Scientist: The target is a CheW-like domain-containing protein from an unclassified Gemmatimonadota bacterium: MNTNEQVLRLVTFGVGNASYAADIACVERVLRHEGVHAIPGMPSWMEGVIAYQGRVVPVVDLRRRFGLAERSGGAGGRLLVFTWGDDAIAAAVDRVVDVRTIAPGELAPPPRLASGPSAAFLRGMVRQGEAMVVVLDPMRLLSDEEQASLHDCIDAPAVEAADGRAPDA

The starting design is a minibinder of 80 residues: NKKEELKRVASDYKEELRIMEIKVEAILNILREYLGDELSEEEYDRIEDGLYSEKMREIIARYSSEELKAIVKSIVKKLQ

Co-folded model of the target and the binder:
Amino acid sequence: MNTNEQVLRLVTFGVGNASYAADIACVERVLRHEGVHAIPGMPSWMEGVIAYQGRVVPVVDLRRRFGLAERSGGAGGRLLVFTWGDDAIAAAVDRVVDVRTIAPGELAPPPRLASGPSAAFLRGMVRQGEAMVVVLDPMRLLSDEEQASLHDCIDAPAVEAADGRAPDA
Amino acid sequence: NKKEELKRVASDYKEELRIMEIKVEAILNILREYLGDELSEEEYDRIEDGLYSEKMREIIARYSSEELKAIVKSIVKKLQ
Repeated sequence: MNTNEQVLRLVTFGVGNASYAADIACVERVLRHEGVHAIPGMPSWMEGVIAYQGRVVPVVDLRRRFGLAERSGGAGGRLLVFTWGDDAIAAAVDRVVDVRTIAPGELAPPPRLASGPSAAFLRGMVRQGEAMVVVLDPMRLLSDEEQASLHDCIDAPAVEAADGRAPDA
Repeated sequence: NKKEELKRVASDYKEELRIMEIKVEAILNILREYLGDELSEEEYDRIEDGLYSEKMREIIARYSSEELKAIVKSIVKKLQ
């Protein structure tokens, strides 16, 4: 029987006054936003990095990525850690709201003329009352060039050890 | 075959853990809505830690997000 059309479970979250969503299958963790290690020279929407389970995970500030007004010094917010290939990426959001289950037909495709700051990251739209909630694709939070740069930084080979001293046994 | 079944079971378990985290967020959102700055951030953090206790995890797992929201709203309204 191949009527196992799966419902789609979306995590809804707030960025500014707007609500967004992402597939729960893409979410690895929800963390308190307790600050990040800033990296000089990165774009303003790249807040920095966190150490997470032995990995260095980049943190995208969605308020800044979407061009919204800056509000907080980091208190009270959350980090959504998304699975991102073999790596992870985190999004700084104002709050994580709920899980919403939808039928596949409820996910409207992206508008052809979608515009605005979230359009590049759009997977689709879902109705919530009078409004449409933007469903994001976390894999699109970075461009191909940005992904390559992060992989180079994370996977950069160690500079050759200069001391040359073998450890005593 | 068995390997594929184990992957499916592991994936379902991971999804349940994610749902648990989101239920906790829903509870905290209700608490912040009703209590606001009556609690400090430290107090909200302690409540969050308590919601992840073994006993609370079992309770939260039994109820839907909608049921939990209704329960928490009822509790906080009695406190006001």

What does the site look like?

Colleague: Every structure and outcome here is a computed prediction, with no assay behind it. The site is mostly strands, with hydrophobic V11, I24, V27, V30, V96 and V99 among charged R9, R29, R32, R78 and D98. The binder's first helix lies across it. Its second helix offers acidic residues to target R32 and R78, and its fourth reaches target D98.

Scientist: The first mutant changes the binder's D to E at position 45 and E to Y at position 48. Is it a predicted improvement on the start?

Colleague: No, a step backward. In the second helix, D45 forms a salt bridge and a backbone hydrogen bond with target R32, which E45 only grazes. Y48 still rests against target R32 and R78 but lacks E48's salt bridges to them. Binder N29 gains a hydrogen bond to target V97's backbone. Lost charge pairing probably outweighs that, though neither mutation is isolated.

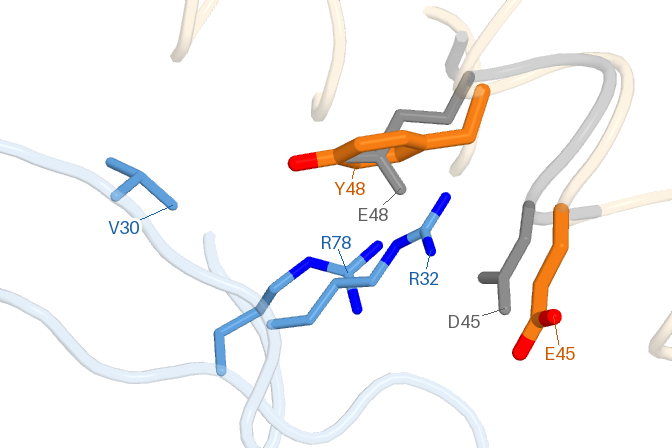
D to E at position 45 and E to Y at position 48 near target V30, R32 and R78, with old side chains gray, new ones orange and target residues blue. In every panel, a dashed line is a polar contact in that particular model; the discussion ignores those that don't recur across predictions.

Scientist: Is I to Y at position 22 predicted to harm or help the complex?

Colleague: Harm it badly, with no reliable binding pose emerging. I22, in the first helix, nestles against target V11, D98 and V99. An aromatic ring is probably too bulky there.

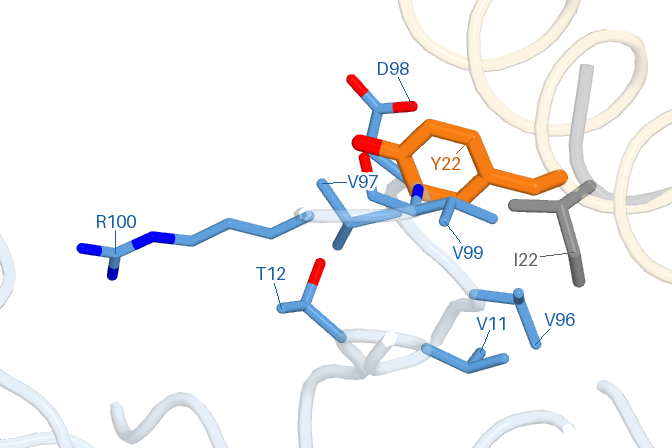
I to Y at position 22, overlaid on the earlier pose beside target V11, V96, D98 and V99.

Scientist: Take D to E at position 45 with E to K at position 48. Stronger or weaker predicted binding?

Colleague: Much weaker, and the binder cannot be placed with confidence. The earlier pair shares E45, so the steeper drop points to lysine, whose positive charge would plausibly repel target R32 and R78.

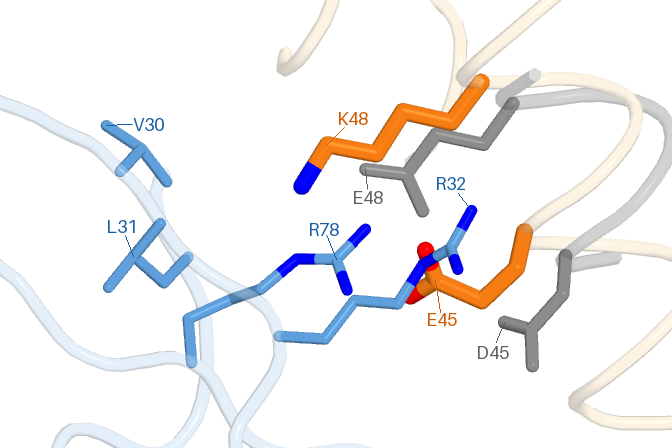
D to E at position 45 and E to K at position 48, overlaid on the earlier pose near target R32 and R78.

Scientist: Is I to Y at position 19 with E to Q at position 25 predicted to improve on the start?

Colleague: Yes, and this mutant becomes the running best. I19 only brushes target R9 and I24, whereas Y19 hydrogen-bonds to R9 and lies against I24 and V99. Q25 keeps the packing on target V30, R78 and V96, trading the salt bridge to R78 for a hydrogen bond. The binder's own R32 now sits near target R78, a like charge. Either mutation could account for the gain.

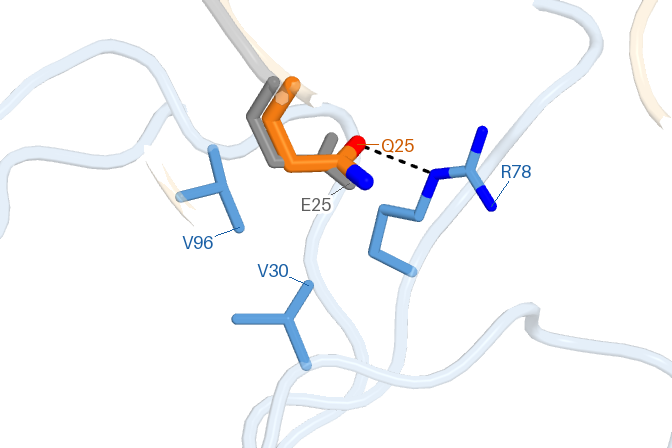
E to Q at position 25, with target V30, R78 and V96.

Scientist: Is Y to R at position 19 expected to be harmful or helpful?

Colleague: Very harmful, leaving no credible pose. Arginine would replace the ring covering target I24 and V99 and bring a positive charge near target R9, a likely repulsion.

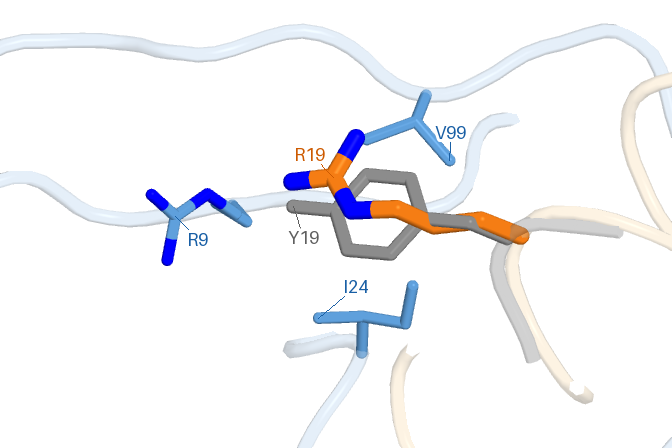
Y to R at position 19, with target R9, I24 and V99.

Scientist: And Y to P at position 19, stronger or weaker?

Colleague: Far weaker in the prediction, again without a dependable pose. Proline cannot make tyrosine's hydrogen bond to target R9, and it probably distorts the first helix, which carries much of the interface.

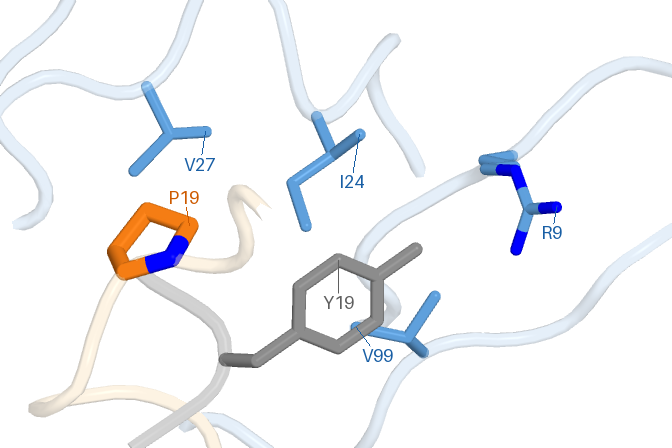
Y to P at position 19, with target R9, I24, V27 and V99.

Scientist: Does R to G at position 32 with D to E at position 49 beat the running best in the predictions?

Colleague: No, it is a large step backward, with the binder's placement uncertain. Removing binder R32 should relieve repulsion from target R78, but glycine tends to destabilize helices. The longer E49 might also fail to reproduce D49's salt bridge with target R32. The two effects cannot be separated.

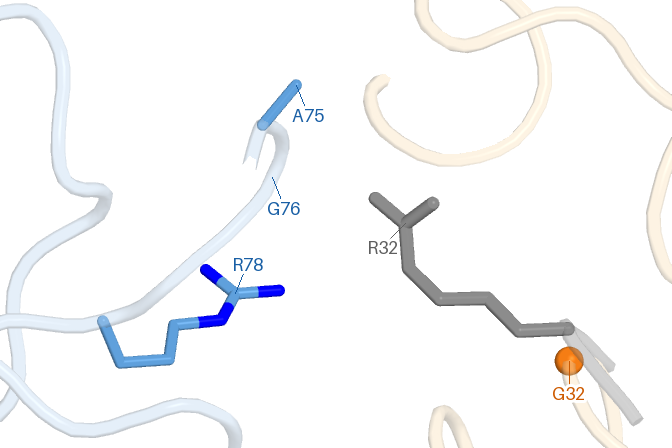
R to G at position 32, with target A75, G76 and R78.

Scientist: Is R to V at position 18 predicted to hurt or help?

Colleague: Help, and it is carried forward. Binder R18 leans on target I24 and V27 and hydrogen-bonds to V27's backbone. V18 gives up that bond but touches both residues and E28 too. Binder K14 gains contact with target E28, while Y19 loses its hydrogen bond to R9. A compact, nonpolar side chain seems to suit this largely hydrophobic patch.

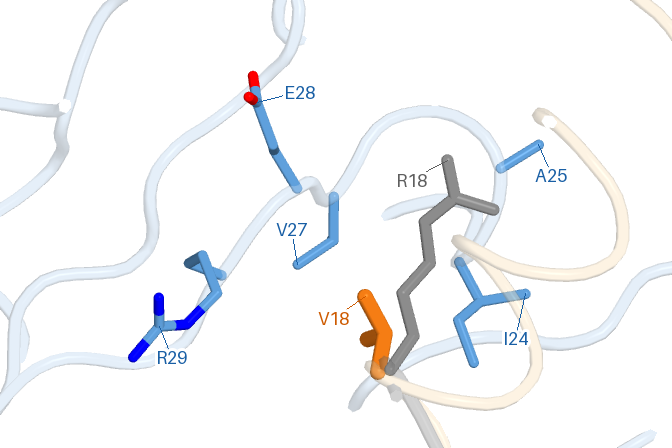
R to V at position 18, with target I24, V27 and E28.

Scientist: For E to Q at position 42, is the computed binding stronger or weaker?

Colleague: Neither, about equal, so E42 stays. Neither side chain keeps a lasting contact with the target from this spot on the second helix.

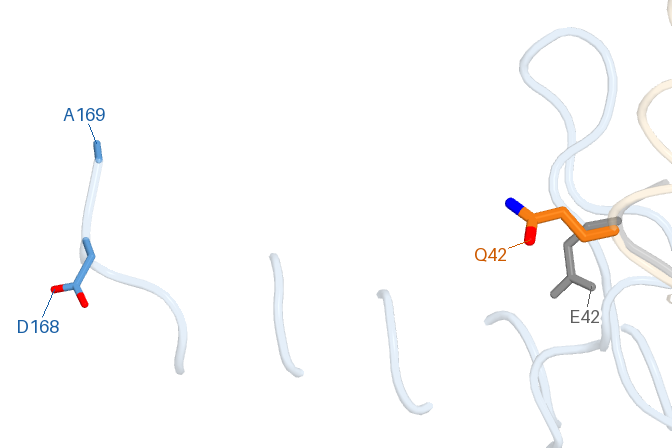
E to Q at position 42, with target D168 and A169.

Scientist: Is Y to I at position 19 with Q to E at position 25 a predicted improvement?

Colleague: No, roughly equal, and the running best stands. Position 19 swaps contact with target V99 for I24, and E25 restores the salt bridge to target R78. Both are the starting residues, so their earlier replacement seems to matter little once V18 is present.

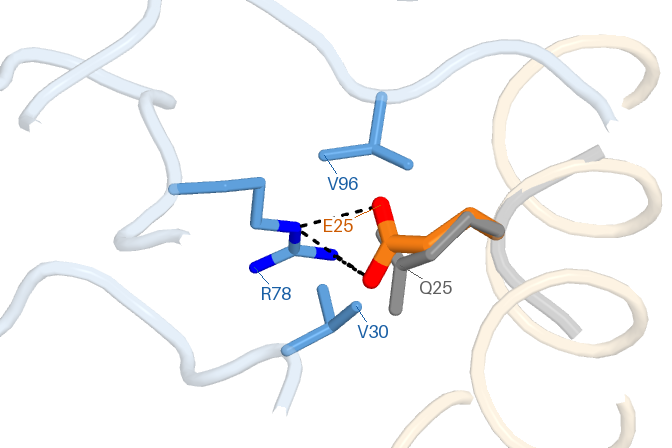
Q to E at position 25, from the double mutant, with target V30, R78 and V96.

Scientist: Is Q to E at position 25 alone harmful or helpful?

Colleague: It is predicted to be roughly neutral, so Q25 remains. Both residues fit against target V30 and V96 and engage R78, by hydrogen bond or salt bridge. Their shared shape may matter more than charge.

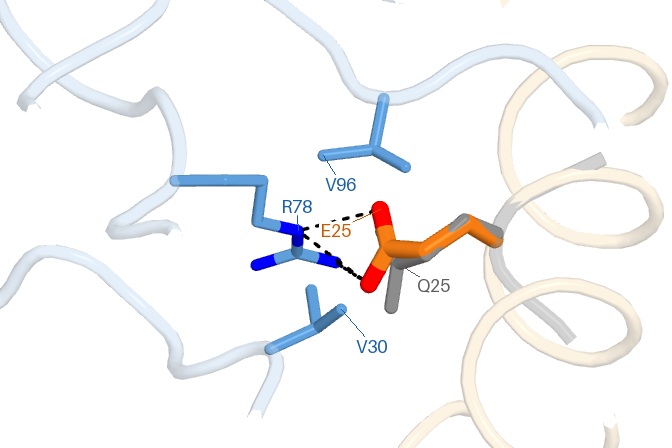
Q to E at position 25 alone, with target V30, R78 and V96.

Scientist: Does E to R at position 48 give stronger or weaker predicted binding?

Colleague: Much weaker. The salt bridges to target R32 and R78 disappear, R48 pairs with target D168 instead, and the binder shifts. Binder Q25 leaves target V30, and D45 loses its backbone hydrogen bond to target R32. This single mutation supports the inference that position 48 needs a negative charge.

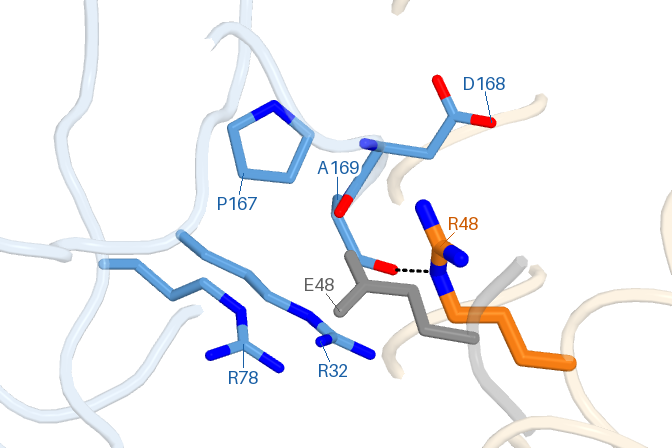
E to R at position 48, with target R32, R78 and D168.

Scientist: Is I to V at position 22 expected to improve on the running best?

Colleague: Yes, and it becomes the new running best. Both side chains touch target V11, V96, D98 and V99, so the contacts do not explain the gain. Valine, one carbon smaller, may simply fit more easily.

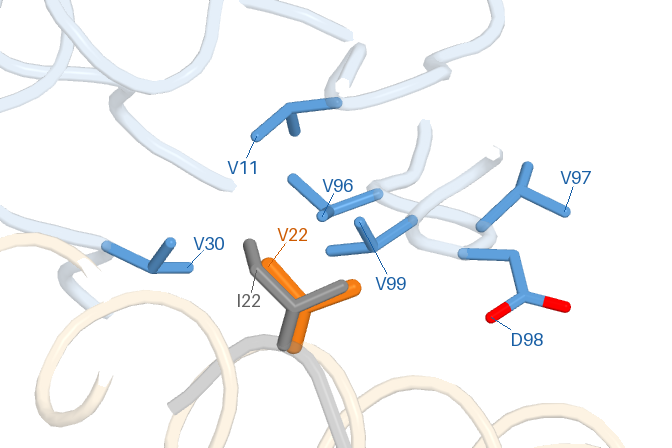
I to V at position 22, with target V11, V96, D98 and V99.

Scientist: Is V to M at position 22 harmful or helpful in the model?

Colleague: Harmful. Methionine keeps valine's partners and also reaches target V30 and V97, while binder E41 loses touch with target A75. Considering isoleucine and tyrosine too, space here looks limited, and extra contacts need not mean a better fit.

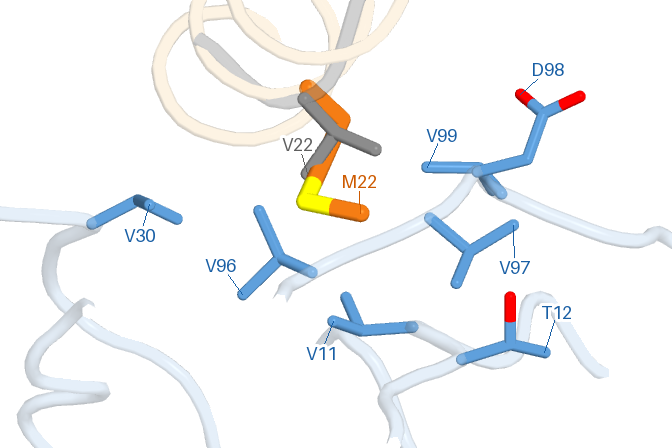
V to M at position 22, with target V11, V30, V96, V97, D98 and V99.

Scientist: What about Q to W at position 25, stronger or weaker?

Colleague: Far weaker, by prediction. Tryptophan touches target V30, R32 and R78 but loses V96 and the hydrogen bond to R78. Binder V22 also parts from target V11, and K14 loses a hydrogen bond to target T83. The large ring probably disturbs how the helix sits.

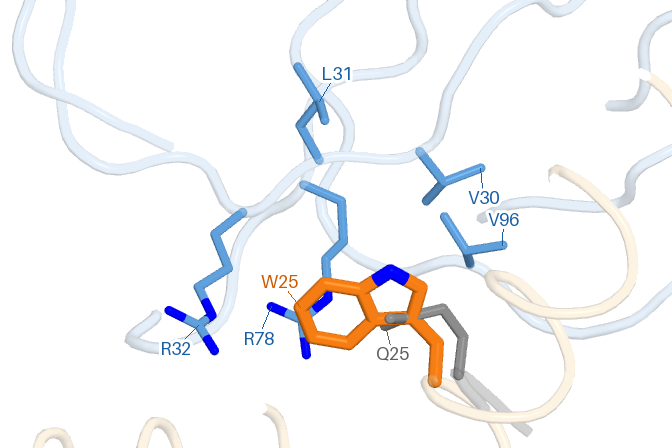
Q to W at position 25, with target V30, R32, R78 and V96.

Scientist: Is Y to L at position 52 a predicted improvement?

Colleague: No, about level, so Y52 is kept. Tyrosine only skims target V30 from the second helix and leucine makes no persistent contact, so there is apparently little to lose.

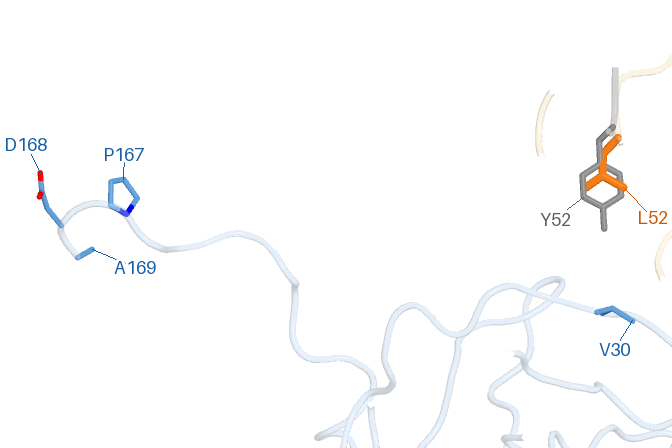
Y to L at position 52, with target V30, P167, D168 and A169.

Scientist: Is K to R at position 7 with D to N at position 45 expected to harm or help?

Colleague: Neither, and the pair is not adopted. Position 7 stays clear of the target with either residue. N45 still rests on target R32 without the salt bridge, perhaps tolerated because binder E48 and D49 still pair with that arginine.

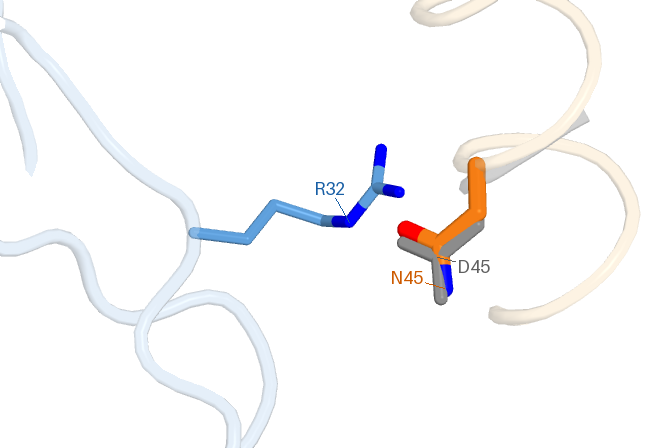
D to N at position 45, with target R32.

Scientist: Which design is best overall?

Colleague: The one with V18, Y19, V22 and Q25, which is predicted to bind far better than the start, with a confidently modelled interface. Its sequence is: NKKEELKRVASDYKEELVYMEVKVQAILNILREYLGDELSEEEYDRIEDGLYSEKMREIIARYSSEELKAIVKSIVKKLQ

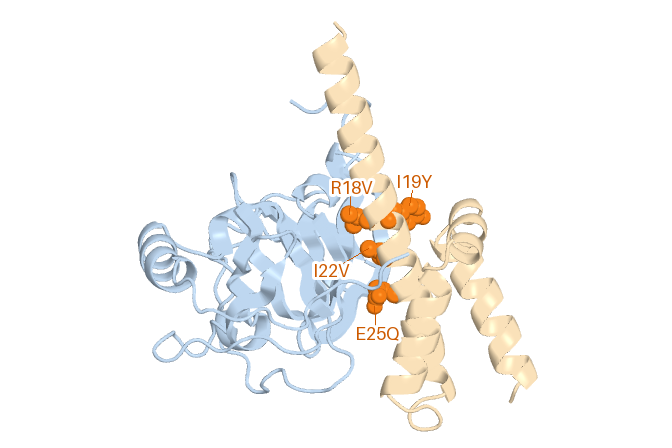
The final complex, with the target pale blue, the binder pale orange and side chains that differ from the start as orange spheres.

Scientist: So what does this target want from a binder?

Colleague: The predictions favor small hydrophobic residues on the first helix, with valine at 18 against target I24 and V27 and valine at 22 against V11, V96 and V99. Position 19 accepts tyrosine or isoleucine, and 25 accepts glutamine or glutamate facing target R78.

They also favor glutamate at 48, toward target R32 and R78, while the charge at 45 appears dispensable. Binder E15, E21, D49 and K69 pair with target R9, R29, R32 and D98 respectively, though none is varied alone. They argue against bulk at 22 or 25, arginine or proline at 19, and a positive charge at 48.